The target is the MTTase N-terminal domain of tRNA-2-methylthio-N(6)-dimethylallyladenosine synthase from Protochlamydia amoebophila.

Target sequence: KKFFVKTYGCQMNELDSEIMIGQLENRGLTRSHDENDADLLIFNTCSIRDLAERKVMGKLGKLGLTKQSQAIIGVTGCMANAKKDSLFQKLPHIDFVLGTNNIHDLNHVLDEVLA

Starting nanobody, numbered sequentially: QVQLVESGGGLVQAGGSLRLSCVVSGSISRLYTMGWYRQAPGKQRELVAAIKSRGGTYYVDSVKGRFTISKDNAKKTVYLQMNSLKPEDTADYFCNLRNPLNPEYDVWGQGTQVTVSS

Backbone model:
């Protein structure tokens, strides 16, 4: 099984992405750099201002129109903190959100939602 | 342990409608994708429409605007409403339930035949 991580923004988000990548590799998943060749997609967001937020929302919306929307899709980071309910309402193809304080909990969250 | 039973197929004239049902028995994970696939004779099985546990839907271009996938959580049933049917929609239609991170949890029904006469 393969996973894809897209990181938006700053160095703190890149560190969080490295933490999540490590957790997923320890789980036995293999990283893919092609979002169309992955079973799990993670979009790790930074603190979102108007233009950056619109770019992320646009990307996620377009993803919902493709067959890759069938992958497990997670949104993590600052946007997930601030907009959890709005994200689920606007983007019904997203399966989980994970805030910045819970990045180390990724495998636990996957275990729970996949059970 | 999880089983899928399709129903609703049959013979219909072009331009007509059919509604397929897929009933799930057994326990379902919190996250899943259910979908309808079809396979015409001599062709590979192809995705038609999918619906995720939170309600997100996807359709292949050839059926957009004509087919609608929906679910009823209380009845553990997924539907495919097929309108404006064309002869090229003729195929065996299969219901699928999958968990993308657990390949052993990828369940298929036995299919229901849809035949569209010209």
């Amino acid at each position: 099984k393969k996973f894809f991580v897209k990181t938006y923004g700053c160095q703190m988000n890149e560190l969080d992405s490295e933490i999540m990548i490590g957790q997923l590799e320890n789980r036995g998943l293999t990283r893919s750099h092609d979002e169309n060749d992955a079973d799990l997609l993670i979009f790790n967001t930074c603190s979102i201002r108007d233009l950056a937020e619109r770019k992320v929302m646009g990307k996620l919306g377009k993803l919902g129109l493709t067959k890759q929307s069938q992958a497990i899709i997670g949104v993590t980071g600052c946007m997930a903190n601030a907009k959890k309910d709005s994200l689920f309402q606007k983007l019904p193809h997203i399966d989980f959100v994970l805030g910045t304080n819970n990045i180390h909990d990724l495998n636990h969250v996957l275990d729970e939602v996949l059970a | 342990q999880v089983q899928l039973v399709e129903s609703g197929g049959g013979l219909v004239q072009a331009g007509g409608s059919l509604r397929l049902s897929c009933v799930v028995s057994g326990s379902i994970s919190r996250l899943y994708t259910m979908g309808w696939y079809r396979q015409a004779p001599g062709k590979q099985r192809e995705l038609v429409a999918a619906i995720k546990s939170r309600g997100g839907t996807y359709y292949v271009d050839s059926v957009k605007g004509r087919f609608t996938i929906s679910k009823d959580n209380a009845k553990k049933t997924v539907y495919l409403q097929m309108n404006s049917l064309k002869p090229e929609d003729t195929a065996d239609y299969f219901c699928n339930l999958r968990n993308p991170l657990n390949p052993e949890y990828d369940v298929w029904g036995q299919g229901t035949q849809v035949t569209v006469s010209s």

All structures and effects here are predicted rather than measured, so real binding may differ.

## Mutant 1: A50W

Problem: If we make A50W, do we lose predicted affinity?

Solution: No, we gain it, and this becomes the working design. In CDR2, Ala50 touches only target Gln70, while the larger tryptophan also reaches Lys67. Binder Arg54 and Asn99 gain hydrogen bonds to the target backbone, so the benefit may be partly indirect.

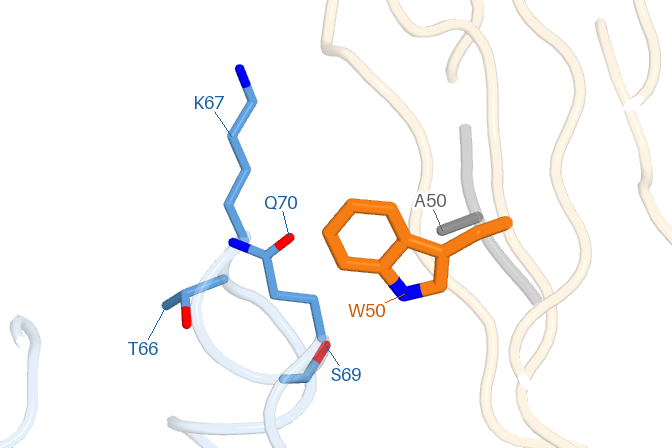
A50W near target Lys67 and Gln70, with the old side chain gray, the new one orange and target residues blue. In every panel, a dashed line is a polar contact in that particular model; the text counts only contacts that most of the models share.

## Mutant 2: L31Y, W50A, S53N

Problem: If we swap in L31Y, W50A and S53N, does the modelled binder hold on any differently?

Solution: Yes, it holds on better, and all three substitutions carry forward. In CDR1, Tyr31 keeps leucine's contacts with target Asp95 and Val113, trading Ile72 for Val109 and Glu112. In CDR2, restoring Ala50 gives up target Lys67, and Asn53 drops serine's faint contact with target Asp95. The three arrive together, so this comparison cannot divide the credit.

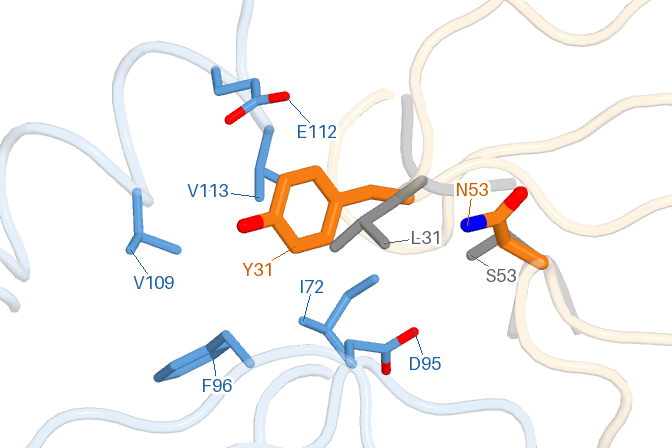
L31Y and S53N, with target Asp95, Val109, Glu112 and Val113.

## Mutant 3: S29A, R30Y, R54Y

Problem: Weaker or stronger in the prediction: the binder with S29A, R30Y and R54Y?

Solution: Much weaker, with no reliable placement on the target. Previously, CDR1's Ser29 grazed target Glu112, binder Arg30 formed a salt bridge with it, and CDR2's Arg54 lay against target Phe88 and Pro92. Losing two positive charges may matter, but the effects cannot be separated.

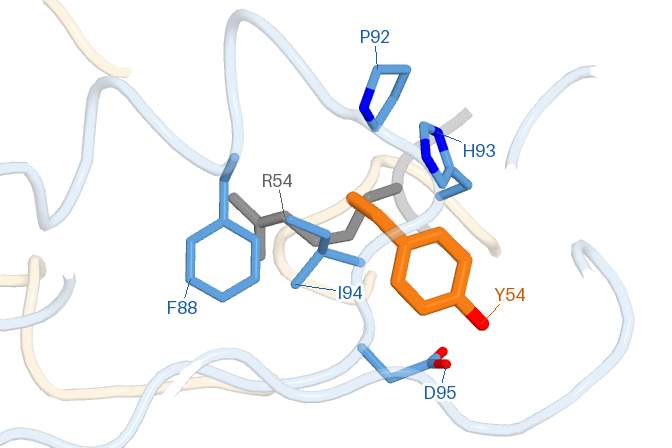
R54Y near target Phe88 and Pro92.

## Mutant 4: P100Y

Problem: Would one expect P100Y to bind less well than the working design?

Solution: Yes, far weaker binding is expected. Pro100 in CDR3 rests on target Ala71 and Ile72, whereas tyrosine meets Gln70 and Ala71. Binder Asn99 loses its hydrogen bond, and binder Leu101 lets go of target Lys1 and Asp39, suggesting that proline positions its neighbours.

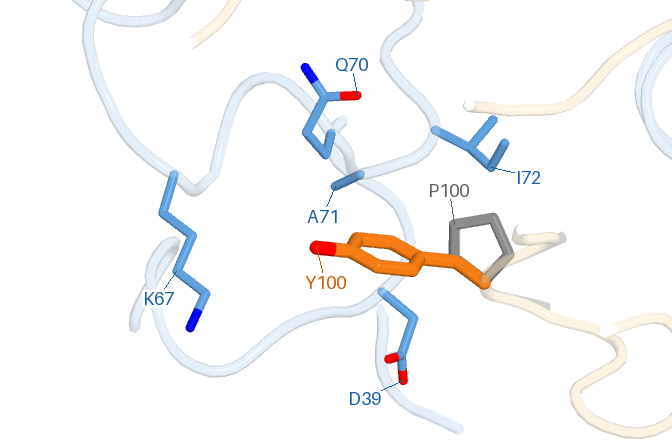
P100Y near target Gln70, Ala71 and Ile72.

## Mutant 5: Y32D

Problem: After Y32D, is the binder predicted to attach better than before?

Solution: No, it attaches far less well, and no convincing complex emerges. Tyr32 in CDR1 has no consistent target contact at this stage, so lost contacts do not explain the result. Perhaps the ring supports the loop, or a negative charge is unwelcome here.

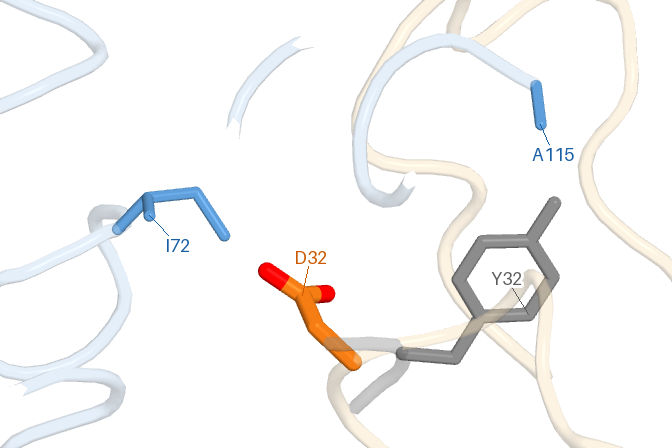
Y32D overlaid on the earlier design's pose, near target Ile72 and Ala115.

## Mutant 6: Y31F

Problem: Classify Y31F's predicted effect as affinity-enhancing, affinity-reducing or neutral.

Solution: Neutral, and the working design keeps Tyr31. The tyrosine touches target Asp95, Val109, Glu112 and Val113, while phenylalanine makes no lasting contact. Neither the hydroxyl nor those particular contacts appear essential.

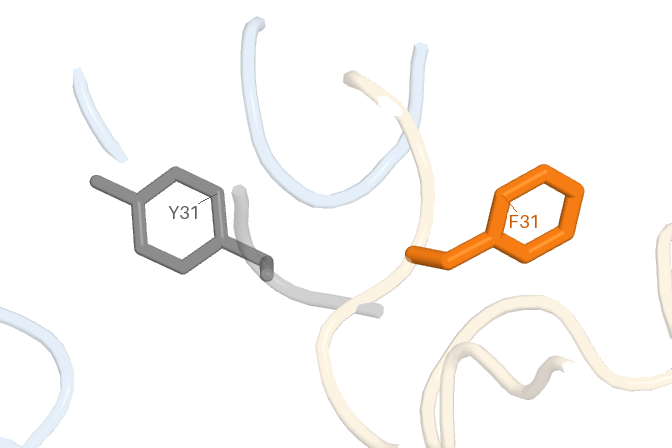
Y31F with the old binder overlaid on the new pose and no target residue close enough to draw.

## Mutant 7: K52N

Problem: If we make K52N, do we lose predicted affinity?

Solution: Yes, it falls sharply, and the binder's position becomes uncertain. Lys52 in CDR2 forms a salt bridge with target Asp95 and hydrogen bonds to the backbone of Ser69, Ala71 and His93. Asparagine, shorter and uncharged, probably cannot sustain that network.

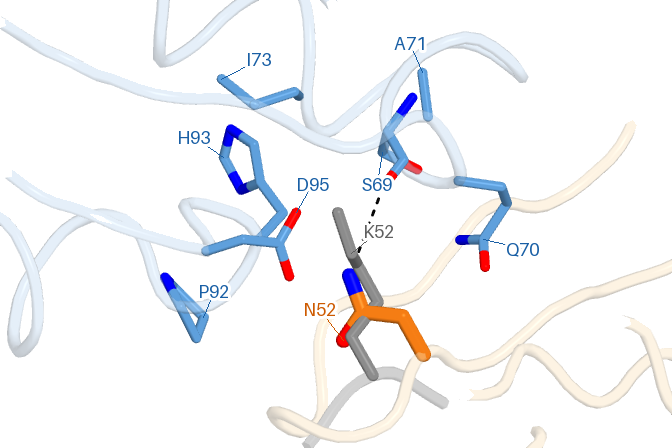
K52N among target Ser69, Ala71, His93 and Asp95.

## Mutant 8: Y31L

Problem: If we swap in Y31L, does the modelled grip change?

Solution: Yes, it loosens, so Tyr31 stays. Leucine retains target Asp95 and Val113 but misses Val109 and Glu112. Since phenylalanine is tolerated without any of these contacts, the aromatic ring may matter more for shaping CDR1 than for touching the target.

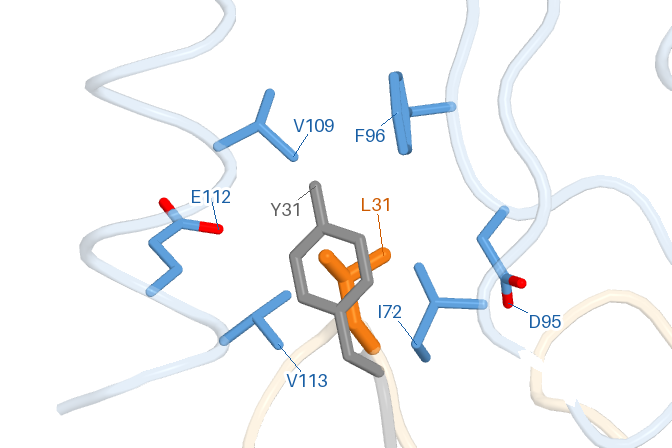
Y31L near target Asp95, Val109, Glu112 and Val113.

## Mutant 9: L101Y

Problem: Weaker or stronger, as computed: the binder with L101Y?

Solution: Much weaker, without a dependable bound structure. Leu101 in CDR3 nestles among target Lys1, Asp39, Leu40, Ile72 and Val113. This largely hydrophobic spot seems to suit a branched side chain better than a longer ring with a polar tip.

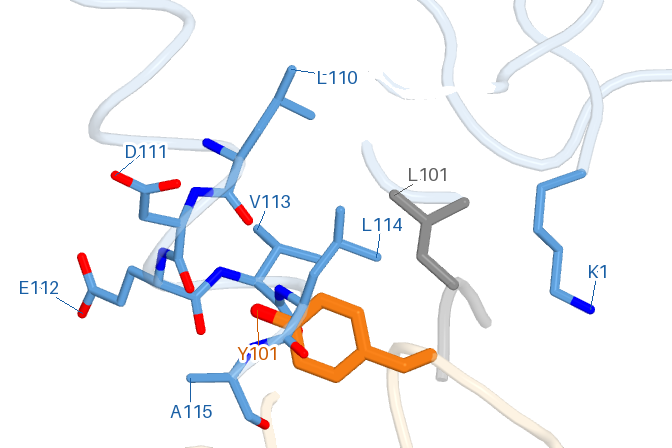
L101Y overlaid on the earlier design's pose, near target Lys1, Val113 and Leu114.

## Mutant 10: P100L

Problem: Would one anticipate weaker binding from P100L than from the working design?

Solution: Yes, much weaker binding is anticipated, and the model cannot place the binder with confidence. Leucine is hydrophobic enough to suit proline's partners, target Ala71 and Ile72, but it does not constrain the backbone. Taken with P100Y, this suggests a need for proline's compact, rigid ring.

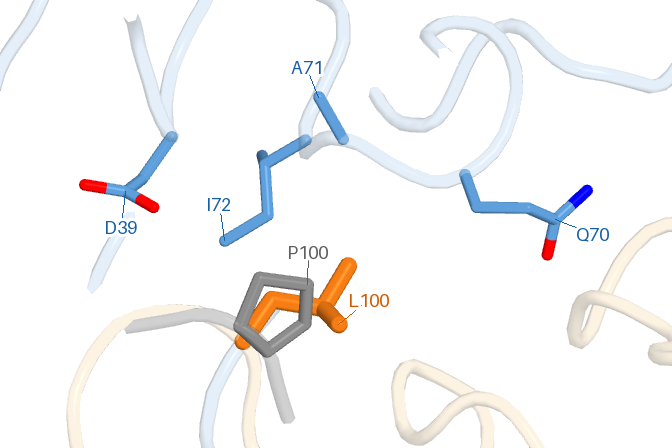
P100L near target Ala71 and Ile72.

## Mutant 11: N102K

Problem: Could you say whether N102K is predicted to improve attachment?

Solution: Yes, it attaches better, and Lys102 joins the working design. Asn102 in CDR3 hydrogen bonds to the backbone of target Ala115. Lysine instead lies against target Leu114, which binder Leu101 now reaches too. The added nonpolar packing plausibly outweighs the lost bond.

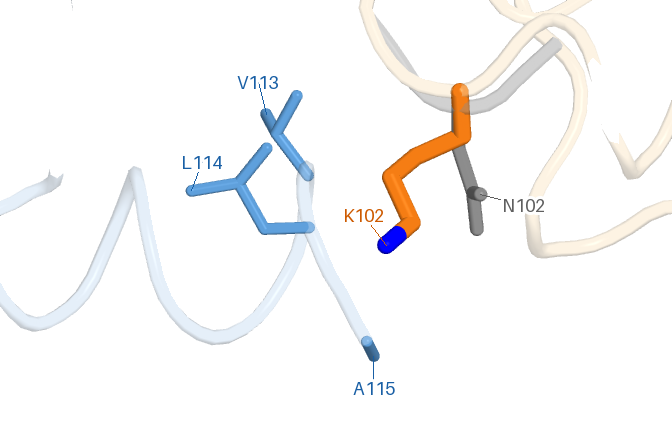
N102K near target Val113, Leu114 and Ala115.

## Mutant 12: K102F

Problem: Is K102F computed to be affinity-enhancing, affinity-reducing or neutral?

Solution: Affinity-reducing, so Lys102 stays. Phenylalanine still touches target Leu114, but binder Leu101 loses both target Leu40 and Leu114. A stiff ring may displace its neighbour where flexible lysine accommodates it.

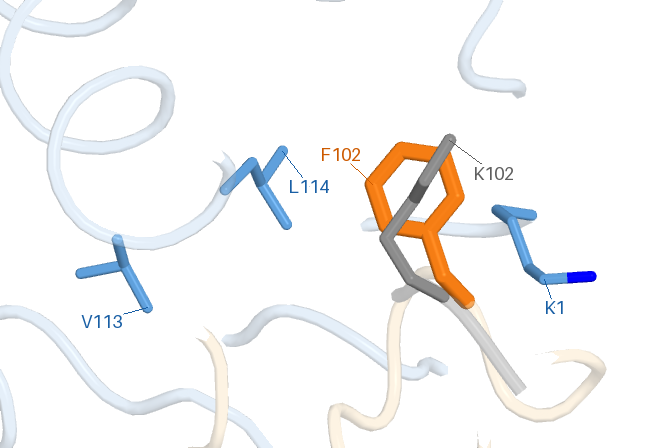
K102F near target Lys1, Val113 and Leu114.

## Mutant 13: R30L

Problem: If we make R30L, do we lose modelled affinity?

Solution: Yes, it falls, and Arg30 stays. By now this CDR1 arginine only brushes target Ala115, and leucine only brushes Glu112. The larger change is next door: binder Tyr31 regains target Asp95, Val109 and Glu112, while binder Tyr32 loses the contacts it has acquired with target Ile72 and Val113. The loop appears to shift into a less favorable arrangement.

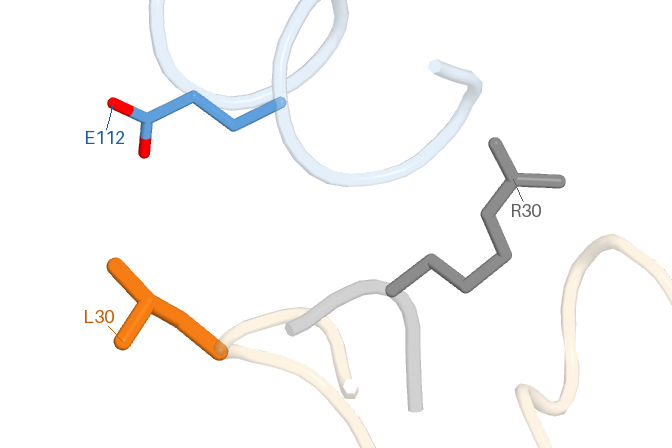
R30L near target Glu112, with the old binder overlaid on the new pose.

## Mutant 14: R54G, G55P, Y58W

Problem: With R54G, G55P and Y58W swapped in, is the binder expected to hold on differently?

Solution: Yes, it loses much of its hold, leaving no trustworthy pose. In the working design's CDR2, Arg54 covers target Phe88 and Pro92, Gly55 skims target Pro92, and Tyr58 lies along target Leu65, Thr66 and Lys67. Lost packing, a restricted backbone or a bulkier ring could each be responsible.

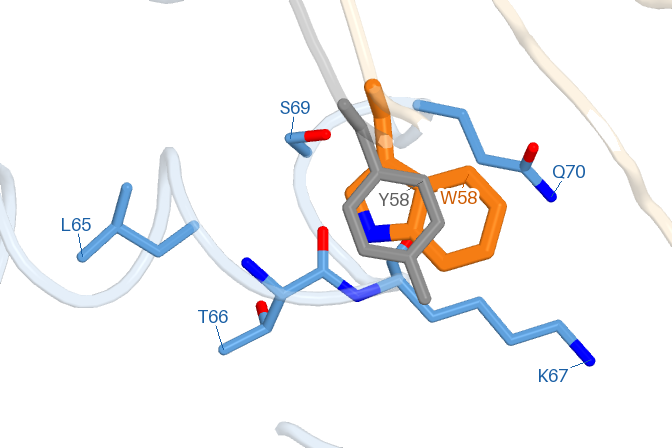
Y58W near target Leu65, Thr66 and Lys67.

## Mutant 15: G55I

Problem: Weaker or stronger in the model: the binder with G55I?

Solution: Far weaker, with no clear binding geometry. Binder Gly55 hardly meets target Pro92, but its neighbour Gly56 makes a backbone hydrogen bond to that proline. A branched side chain may crowd or distort this stretch of CDR2.

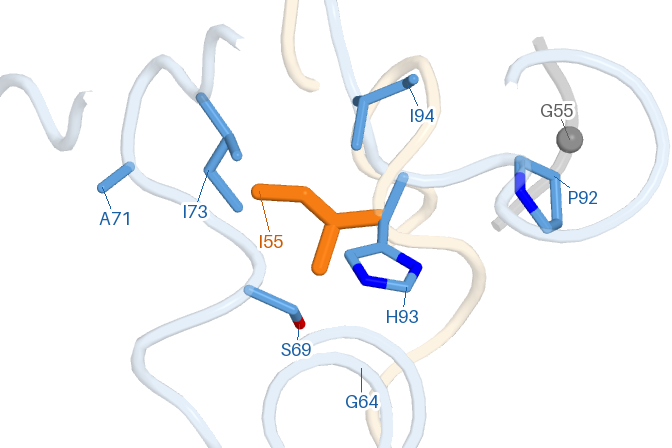
G55I overlaid on the earlier design's pose, near target Pro92 and His93.

## Mutant 16: R54P, Y58F, P100S

Problem: Would one expect R54P, Y58F and P100S together to weaken binding?

Solution: Yes, far weaker binding is expected, and no credible complex is found. The substitutions remove the arginine lying on target Phe88 and Pro92, the hydroxyl of the ring along target Leu65 to Lys67, and the proline on target Ala71 and Ile72. Earlier mutants make P100S a suspect, though it is not isolated here.

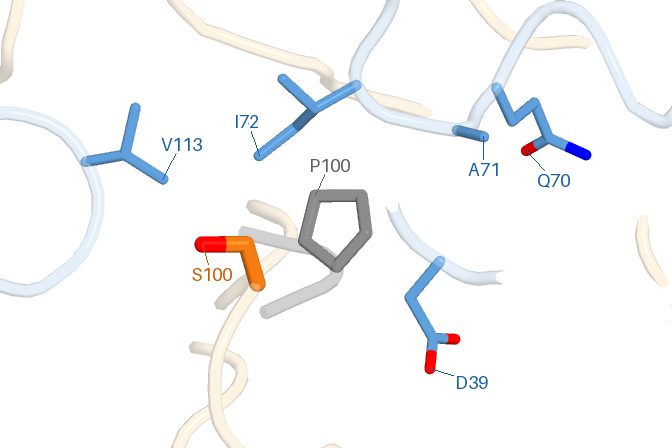
P100S overlaid on the earlier design's pose, near target Ala71 and Ile72.

## What the target wants

The best design is mutant 11, which carries L31Y, S53N and N102K and is predicted to bind far better than the start, with a confidently modelled interface.

Final sequence: QVQLVESGGGLVQAGGSLRLSCVVSGSISRYYTMGWYRQAPGKQRELVAAIKNRGGTYYVDSVKGRFTISKDNAKKTVYLQMNSLKPEDTADYFCNLRNPLKPEYDVWGQGTQVTVSS

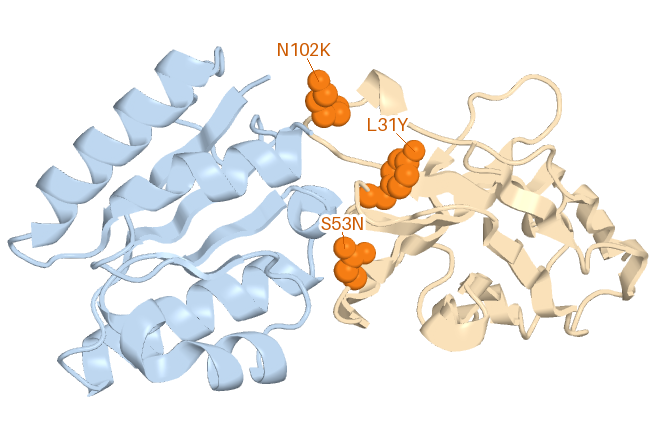
The final complex, with the target pale blue, the binder pale orange and side chains that differ from the start as orange spheres.

In CDR2, the predictions favor a long, positive Lys52 to engage target Asp95 and the nearby backbone, and glycine at binder position 55. Binder Arg54 and Tyr58 supply packing on either side, although neither is changed alone.

In CDR3, they favor rigid Pro100 against target Ala71 and Ile72, aliphatic Leu101 in the patch around target Leu40 and Val113, and flexible Lys102 beside target Leu114. In CDR1, they favor Arg30, an aromatic residue at 31, and Tyr32, which ends up against target Ile72, Asp95 and Val113.

The predictions disfavor shortening and neutralizing binder Lys52, replacing Pro100, or putting aromatic rings at 101 or 102. They also warn against aspartate at 32 and bulk at 55: a binder residue with little direct contact is not necessarily free to change.